Client: My target is a Bet v I/Major latex protein domain-containing protein from rosids: MALRKVETEIEIKAPAEKFYNIFKRQAHHVPNISSGSIQGVQVHEGDWETHGSIKSWNYSVGDEVGVFKEKVEYNDEKKSITLNGLEGDVFQYYKSFKPVYQFTQKDEGNIANLSIEYEKLTEDVAAPDKYVGLMVNIVKDLDAHFIKA

The starting design is a 93-residue minibinder: SKKLTEEEKKEITKKFNKLIKEFIKFMSSGKESKKLIDEVLKSAGVNSEDQFMDTFKALLFNYLYTFLKKNFPKEEMPFVNRLMIKFFQKLFQ

Modelled complex:
Amino acid sequence: MALRKVETEIEIKAPAEKFYNIFKRQAHHVPNISSGSIQGVQVHEGDWETHGSIKSWNYSVGDEVGVFKEKVEYNDEKKSITLNGLEGDVFQYYKSFKPVYQFTQKDEGNIANLSIEYEKLTEDVAAPDKYVGLMVNIVKDLDAHFIKA
Amino acid sequence: SKKLTEEEKKEITKKFNKLIKEFIKFMSSGKESKKLIDEVLKSAGVNSEDQFMDTFKALLFNYLYTFLKKNFPKEEMPFVNRLMIKFFQKLFQ
Repeated sequence: MALRKVETEIEIKAPAEKFYNIFKRQAHHVPNISSGSIQGVQVHEGDWETHGSIKSWNYSVGDEVGVFKEKVEYNDEKKSITLNGLEGDVFQYYKSFKPVYQFTQKDEGNIANLSIEYEKLTEDVAAPDKYVGLMVNIVKDLDAHFIKA
Repeated sequence: SKKLTEEEKKEITKKFNKLIKEFIKFMSSGKESKKLIDEVLKSAGVNSEDQFMDTFKALLFNYLYTFLKKNFPKEEMPFVNRLMIKFFQKLFQ
């Protein structure tokens, strides 16, 4: 199956660095901020900050609940987080699944670029737009949280 | 996915509430509480009270989800998941 990508871009109000830092250093706080989307995050190898650490995410989107285990890559220059999928419920549908968050500071409004690189197990599988929507909801909850603080 | 009737939702909710009570009783026993706490303390990334609590929540959610999956047929799980998420959010507010 061919490697494909879905992506979206949204405006964020808080500084891009705040989003990057929560994912890189404080992902354990995400379940408290976006509890409707993420119910837990657990480190299996490494720690919260180290490139190549292994984490798992308990997520909910619509009526679906699942787990996603990933090996993380951080890019300080781009303020991007790549979640290299290792195992989880999405692999019922996809051969590979790699969400990416990228946060960009701009003079007139900051931006989050949210994407998933993926390969379908079969051509009948839908593109993962639902899971991009989950990523959007997480970022919106983080933005609302940062603005209130 | 098949739409559940209001009567089916009532029966699922009744069963869910009973199972939640059983789950809480089981996890609150001294033996199971200790096993969960020990598992959290052995987990990678637990170096502070915040990280302890967040790892505890993650493991507890996994236990609850696994328990509920075993007790409901697959076609009921979308509705059960909604009940579970609301319960879990309330538990940690």

Where does it sit?

Consultant: Its helices 3 and 4 cover a site that includes target strand residues Q39 to V43, N58 and V65, helical H28 and N32, and loop residues S35 and D63. A binder loop reaches target V43 and W48. All structures and binding effects here are computed predictions, not laboratory measurements.

Client: Call the best design at each point the parent. The first mutant is S43→Q + N81→S + M84→Y + I85→V. S43 grazes target Q42, the other three touch target V65, and N81 also hydrogen-bonds to the target's D63 backbone.

Consultant: It ranks lower than the start and has no reliable pose, so the responsible substitution is unclear.

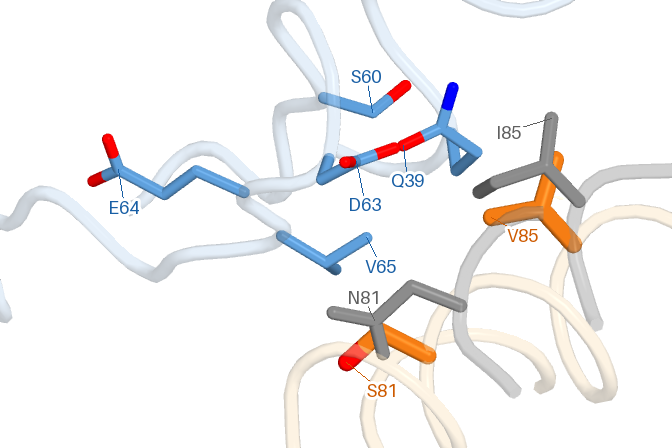
Binder I85→V and N81→S near target Q39, S60, D63 and V65, with old side chains gray, new ones orange and target residues blue. In every panel, a dashed line is a polar contact in that particular model; the description keeps to bonds found in a majority of the models.

Client: What about I85→Q alone? The isoleucine rests against target Q39, S60 and V65.

Consultant: That is a predicted loss, with no dependable placement. A long polar side chain may fit poorly beside target V65.

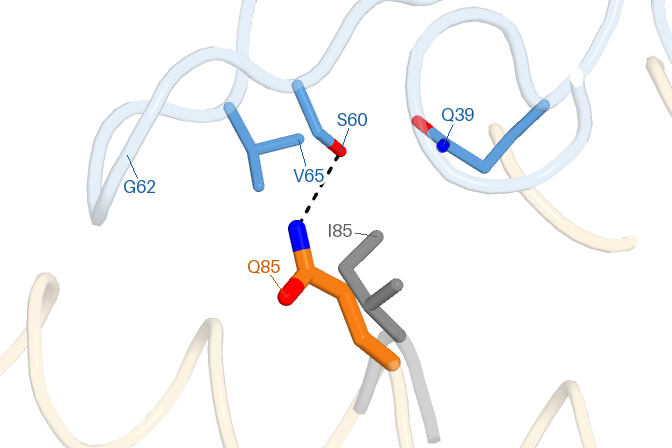
Binder I85→Q near target Q39, S60 and V65.

Client: And F61→R? This helix 3 ring lies against target Q39, N58 and V65.

Consultant: It is predicted to diminish binding. The pose is uncertain, but a flexible, charged side chain is probably a poor replacement for a flat hydrophobic one at the center of the site.

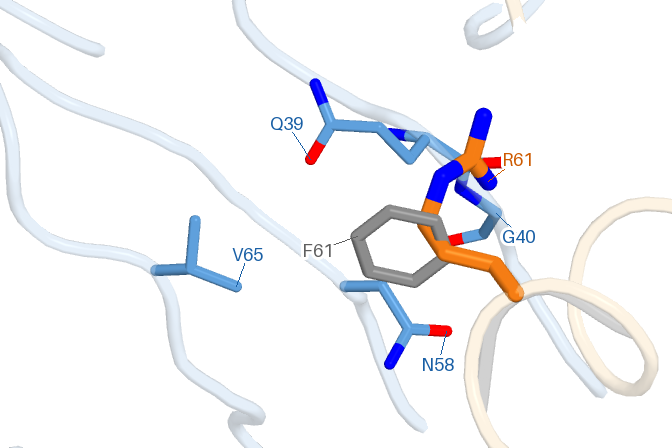
Binder F61→R, laid onto the parent's pose, near target Q39, N58 and V65.

Client: What does I85→V do alone, at that helix 4 contact with target Q39, S60 and V65?

Consultant: It gives a large predicted gain and becomes the parent. Valine only brushes those residues and target S35 and G36, while binder D54 gains a hydrogen bond to target H28. A smaller nonpolar group may let the helices settle better. This also suggests that the first mutant suffers from its other substitutions.

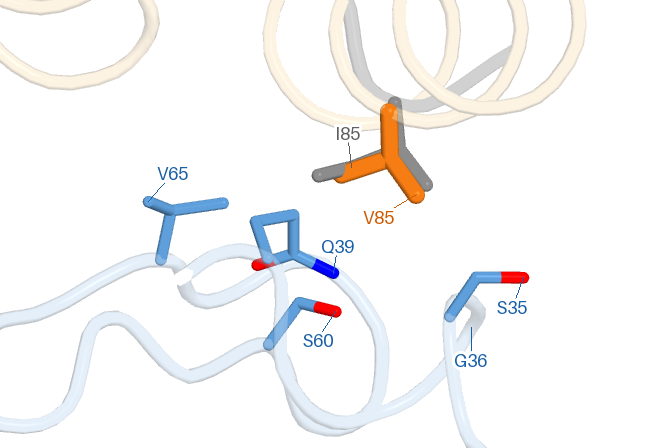
Binder I85→V near target S35, G36, Q39, S60 and V65.

Client: Next is G45→K + R82→G + V85→N + F88→N. G45's backbone bonds to target W48, R82 forms a salt bridge with target D63, and V85 and F88 border target Q39.

Consultant: This ranks far lower and adopts a different pose. Binder positions 45 and 82 lose stable contact, while both asparagines hydrogen-bond around target S35. Those new bonds apparently cannot compensate.

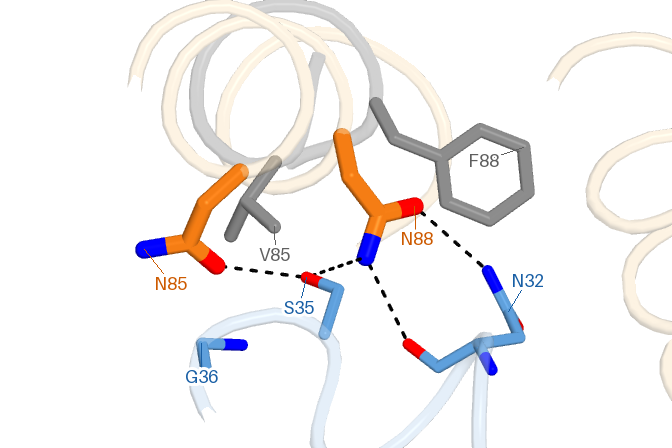
Binder V85→N and F88→N near target N32, S35 and G36, with the parent laid onto the new pose.

Client: How about P78→I + Q89→M? P78 touches target D63, and Q89 lies by target S35.

Consultant: The pair is predicted to be strongly deleterious. Without a trustworthy pose, contacts cannot explain it, though both substitutions put hydrophobic bulk near polar target residues.

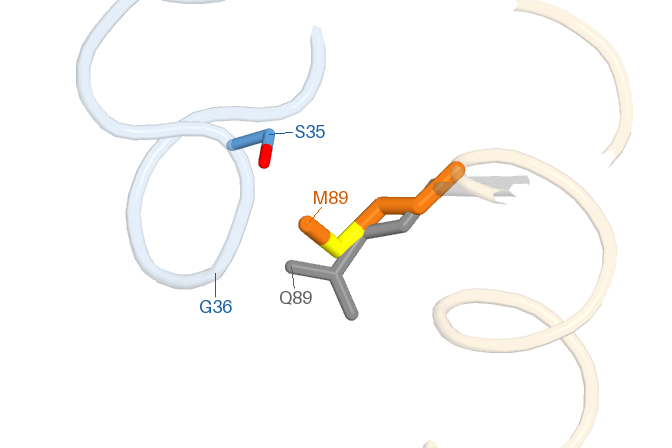
Binder Q89→M, laid onto the parent's pose, near target S35 and G36.

Client: Consider D54→P + Y65→R + R82→T + F88→L. D54 hydrogen-bonds to target H28 and N32, and Y65 to the target's V65 backbone. R82 pairs with target D63, and F88 leans on target Q39.

Consultant: Together they are predicted to boost binding greatly, making this the parent. P54 sits against target H28 and forms a backbone hydrogen bond with target V41. R65 keeps the tyrosine's contacts and adds a salt bridge to target D89. T82 still touches target D63, and L88 skims target Q39. The new bonds plausibly drive the gain, but this mutant isolates neither.

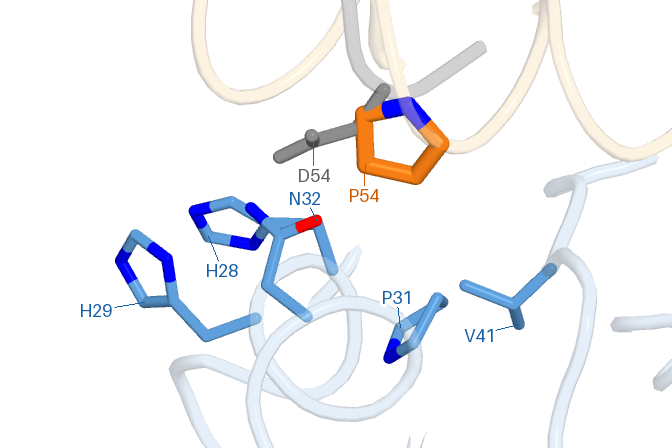
Binder D54→P near target H28, N32 and V41.

Client: What of A44→S + K57→R + A58→L + Q89→L? On the target, A44 touches V43, K57 bonds to N32, A58 covers G40 and V41, and Q89 grazes S35.

Consultant: It ranks lower. Yet S44 adds bonds to the target backbone, R57 keeps its bond, and L58 reaches target Q42, S56 and W57. The contacts do not explain the loss, although leucine may be too bulky where the helix passes target G40.

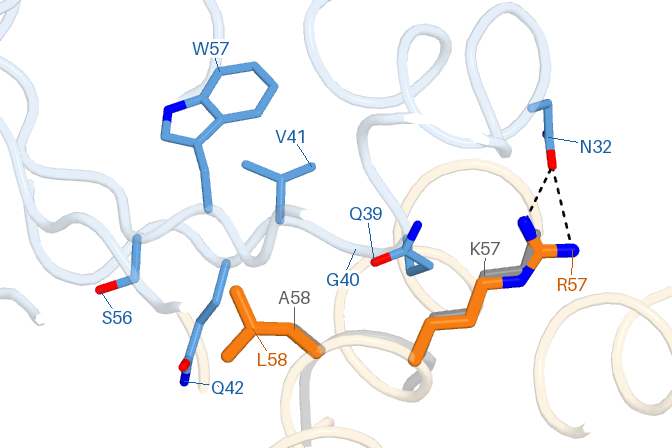
Binder A58→L and K57→R near target N32, G40, V41, Q42 and W57.

Client: And R65→Y + N81→M? R65 pairs with target D89, and N81 bonds to the target's D63 backbone.

Consultant: The predicted loss is large, and no pose is convincing. Tyrosine cannot form the salt bridge, and methionine lacks asparagine's hydrogen-bonding amide, so either could contribute.

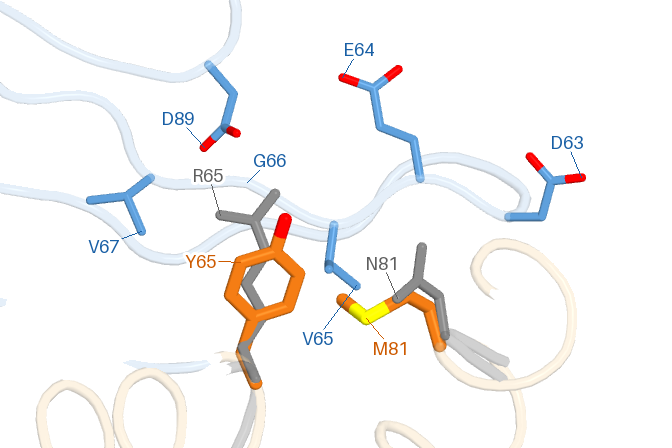
Binder R65→Y and N81→M, laid onto the parent's pose, near target D63, V65 and D89.

Client: What happens with P78→H, where proline meets target D63?

Consultant: It is predicted to be neutral, so the parent stays. Histidine keeps the contact and adds a hydrogen bond to target D63, perhaps worth little in competition with water.

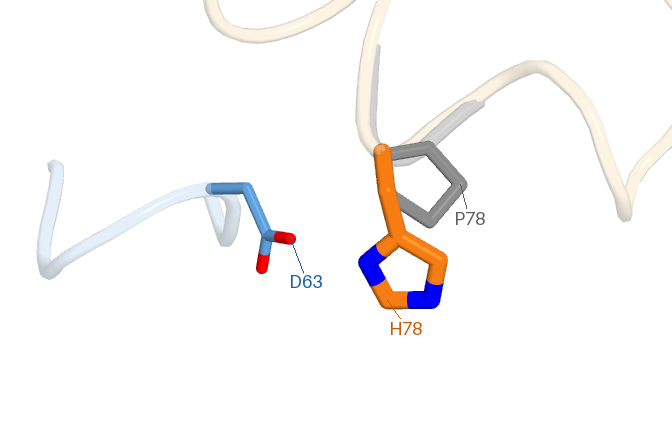
Binder P78→H beside target D63.

Client: Then P54→L + A58→L? P54 contacts target H28 and V41, and A58 lies over target G40 and V41.

Consultant: That ranks far lower, with no secure placement. Both mutants carrying L58 lose ground, which suggests limited room there, but removing the proline may matter too.

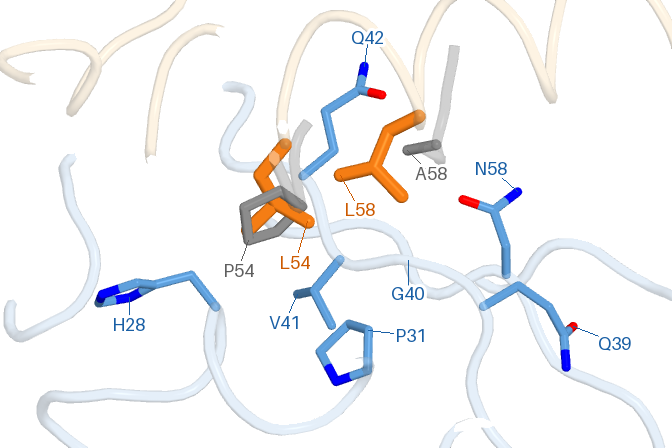
Binder A58→L and P54→L near target H28, G40, V41 and Q42.

Client: How does R65→T fare alone? The arginine engages target V65 and D89.

Consultant: It is predicted to diminish binding sharply. Threonine makes only glancing contact with target V65, losing both the backbone hydrogen bond and the salt bridge. Arginine's reach and charge therefore seem important.

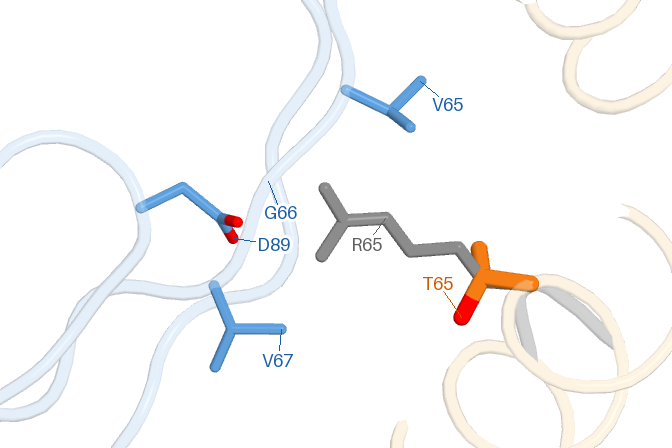
Binder R65→T near target V65, G66, V67 and D89.

Client: Take A44→V + G45→S + D50→G + F61→R. The first three contact target V43, W48 and H29 respectively, and F61 covers the patch around target V65.

Consultant: A large predicted loss follows, with the pose unresolved. F61→R is unfavorable alone in the starting design, making it a suspect, though the others may contribute.

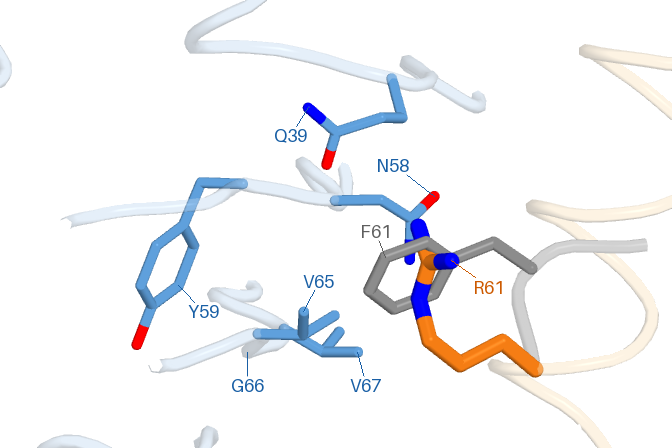
Binder F61→R near target Q39, N58, V65 and G66.

Client: What about A44→P + Q89→H? A44 touches target V43, and Q89 lightly meets target S35, G36 and Q39.

Consultant: This is predicted to be beneficial and becomes the parent. P44 rests against target V43 and H44, while H89 hydrogen-bonds to target Q39 and the target's S35 backbone. Proline may steady the loop and histidine may anchor helix 4, but their shares cannot be separated.

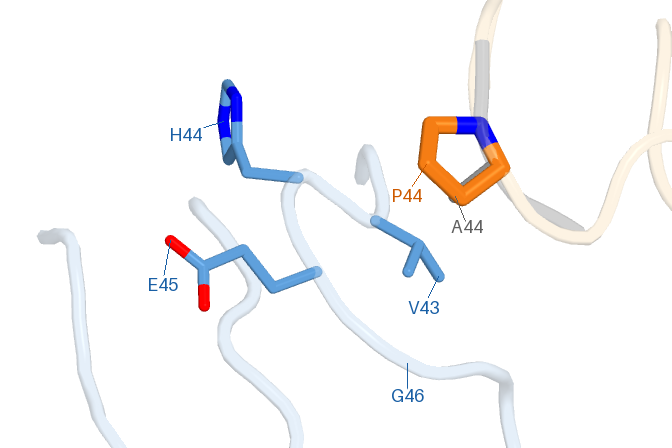
Binder A44→P near target V43, H44 and E45.

Client: And P44→I, at that contact with target V43 and H44?

Consultant: It ranks far lower. Isoleucine finds no lasting contact, and binder G45, D50 and Q51 lose contacts with target W48, H29 and H28. This spread suggests that proline holds the loop in a shape that positions its neighbors.

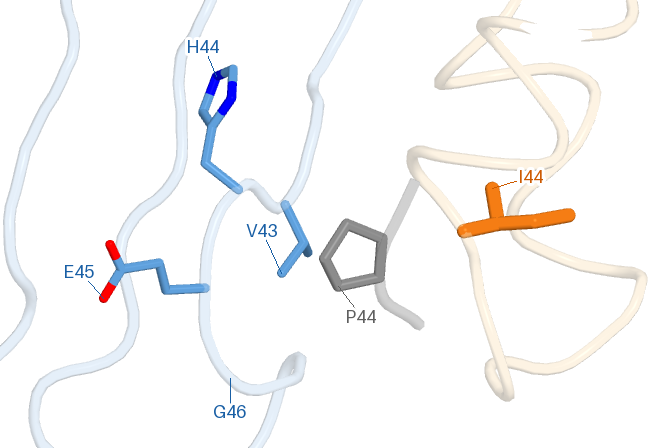
Binder P44→I near target V43, H44 and E45.

Client: How about G45→P + H89→Q? G45's backbone bonds to target W48, and H89 to target S35 and Q39.

Consultant: The result is a predicted loss. P45 touches target V43, D47 and W48 but lacks the backbone bond, while Q89 bonds to target S35 and not Q39. Either missing bond could be responsible.

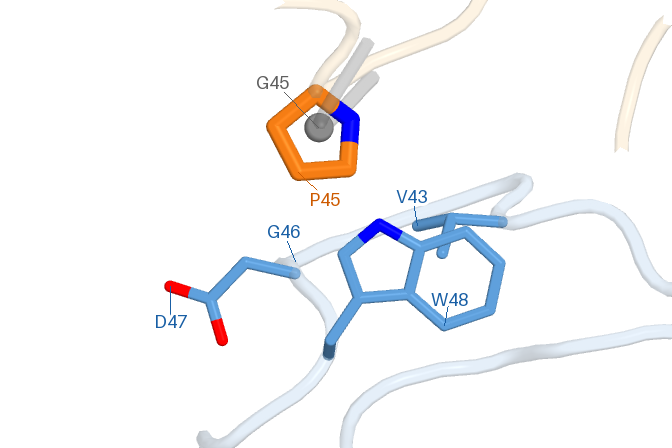
Binder G45→P near target V43, D47 and W48.

Client: Consider S43→D + F61→W + R65→H + V85→I. S43 bonds to target Q42, R65 pairs with target D89, and F61 and, more lightly, V85 touch target Q39 and V65.

Consultant: The set is predicted to be deleterious. D43 keeps its bond, and W61 and I85 make fuller contact, but H65 loses the salt bridge and backbone bond. Binder P54 also loses its bond to target V41. The added bulk seemingly cannot offset those losses and may shift the helices.

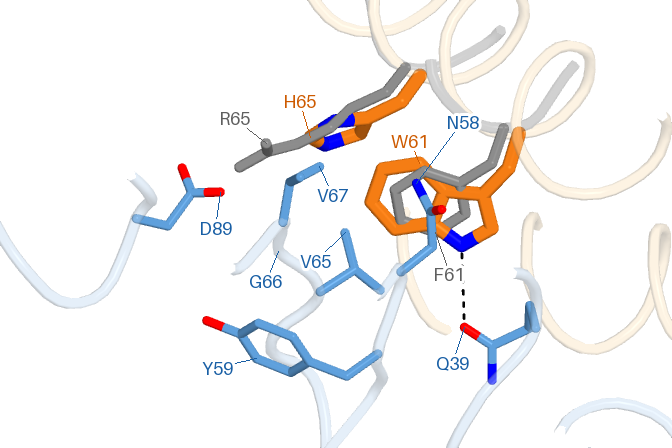
Binder F61→W and R65→H near target Q39, N58, V65, V67 and D89.

Client: And S43→T + A58→T + F61→A + N81→I? On the target, S43 bonds to Q42, A58 covers G40, F61 touches V65, and N81 bonds to the D63 backbone.

Consultant: It ranks far lower, without a credible pose. Losing the ring, losing the amide and crowding position 58 are all possible causes.

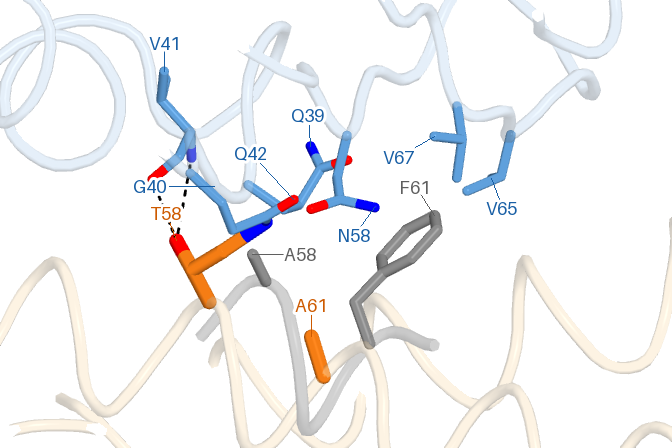
Binder A58→T and F61→A near target Q39, G40, N58 and V65.

Client: Which design is best overall?

Consultant: The one carrying A44→P + D54→P + Y65→R + R82→T + I85→V + F88→L + Q89→H. It ranks far higher than the start, and its interface is confidently predicted: SKKLTEEEKKEITKKFNKLIKEFIKFMSSGKESKKLIDEVLKSPGVNSEDQFMPTFKALLFNYLRTFLKKNFPKEEMPFVNTLMVKFLHKLFQ

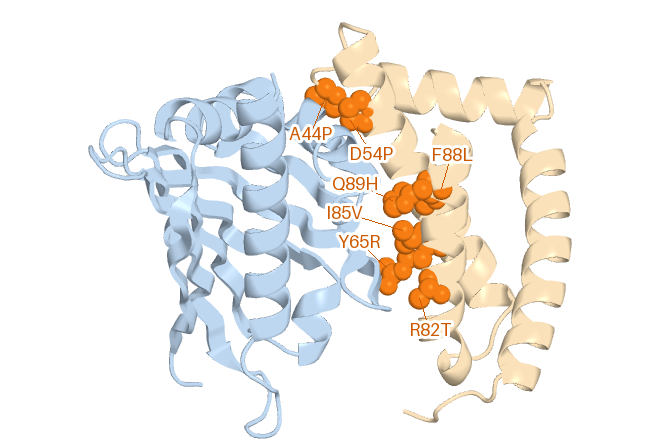
The whole final complex, with the target pale blue, the binder pale orange and side chains that differ from the start as orange spheres.

Client: So what does this target want from a binder?

Consultant: On helix 3, the predictions favor phenylalanine at 61 over target Q39, N58 and V65, and arginine at 65 reaching the target's V65 backbone and D89. They also favor a small nonpolar valine at 85 and proline at 44 against target V43 and H44. Single substitutions support each of these choices.

With less certainty, because the evidence comes from combinations, they favor glycine at 45, proline at 54, alanine at 58, and hydrogen-bonding asparagine at 81 and histidine at 89. Position 78 accepts proline or histidine.

They disfavor arginine at 61, a short side chain at 65, isoleucine at 44, residues larger than valine at 85 and probably bulk at 58. Extra contacts alone do not reliably bring a predicted gain.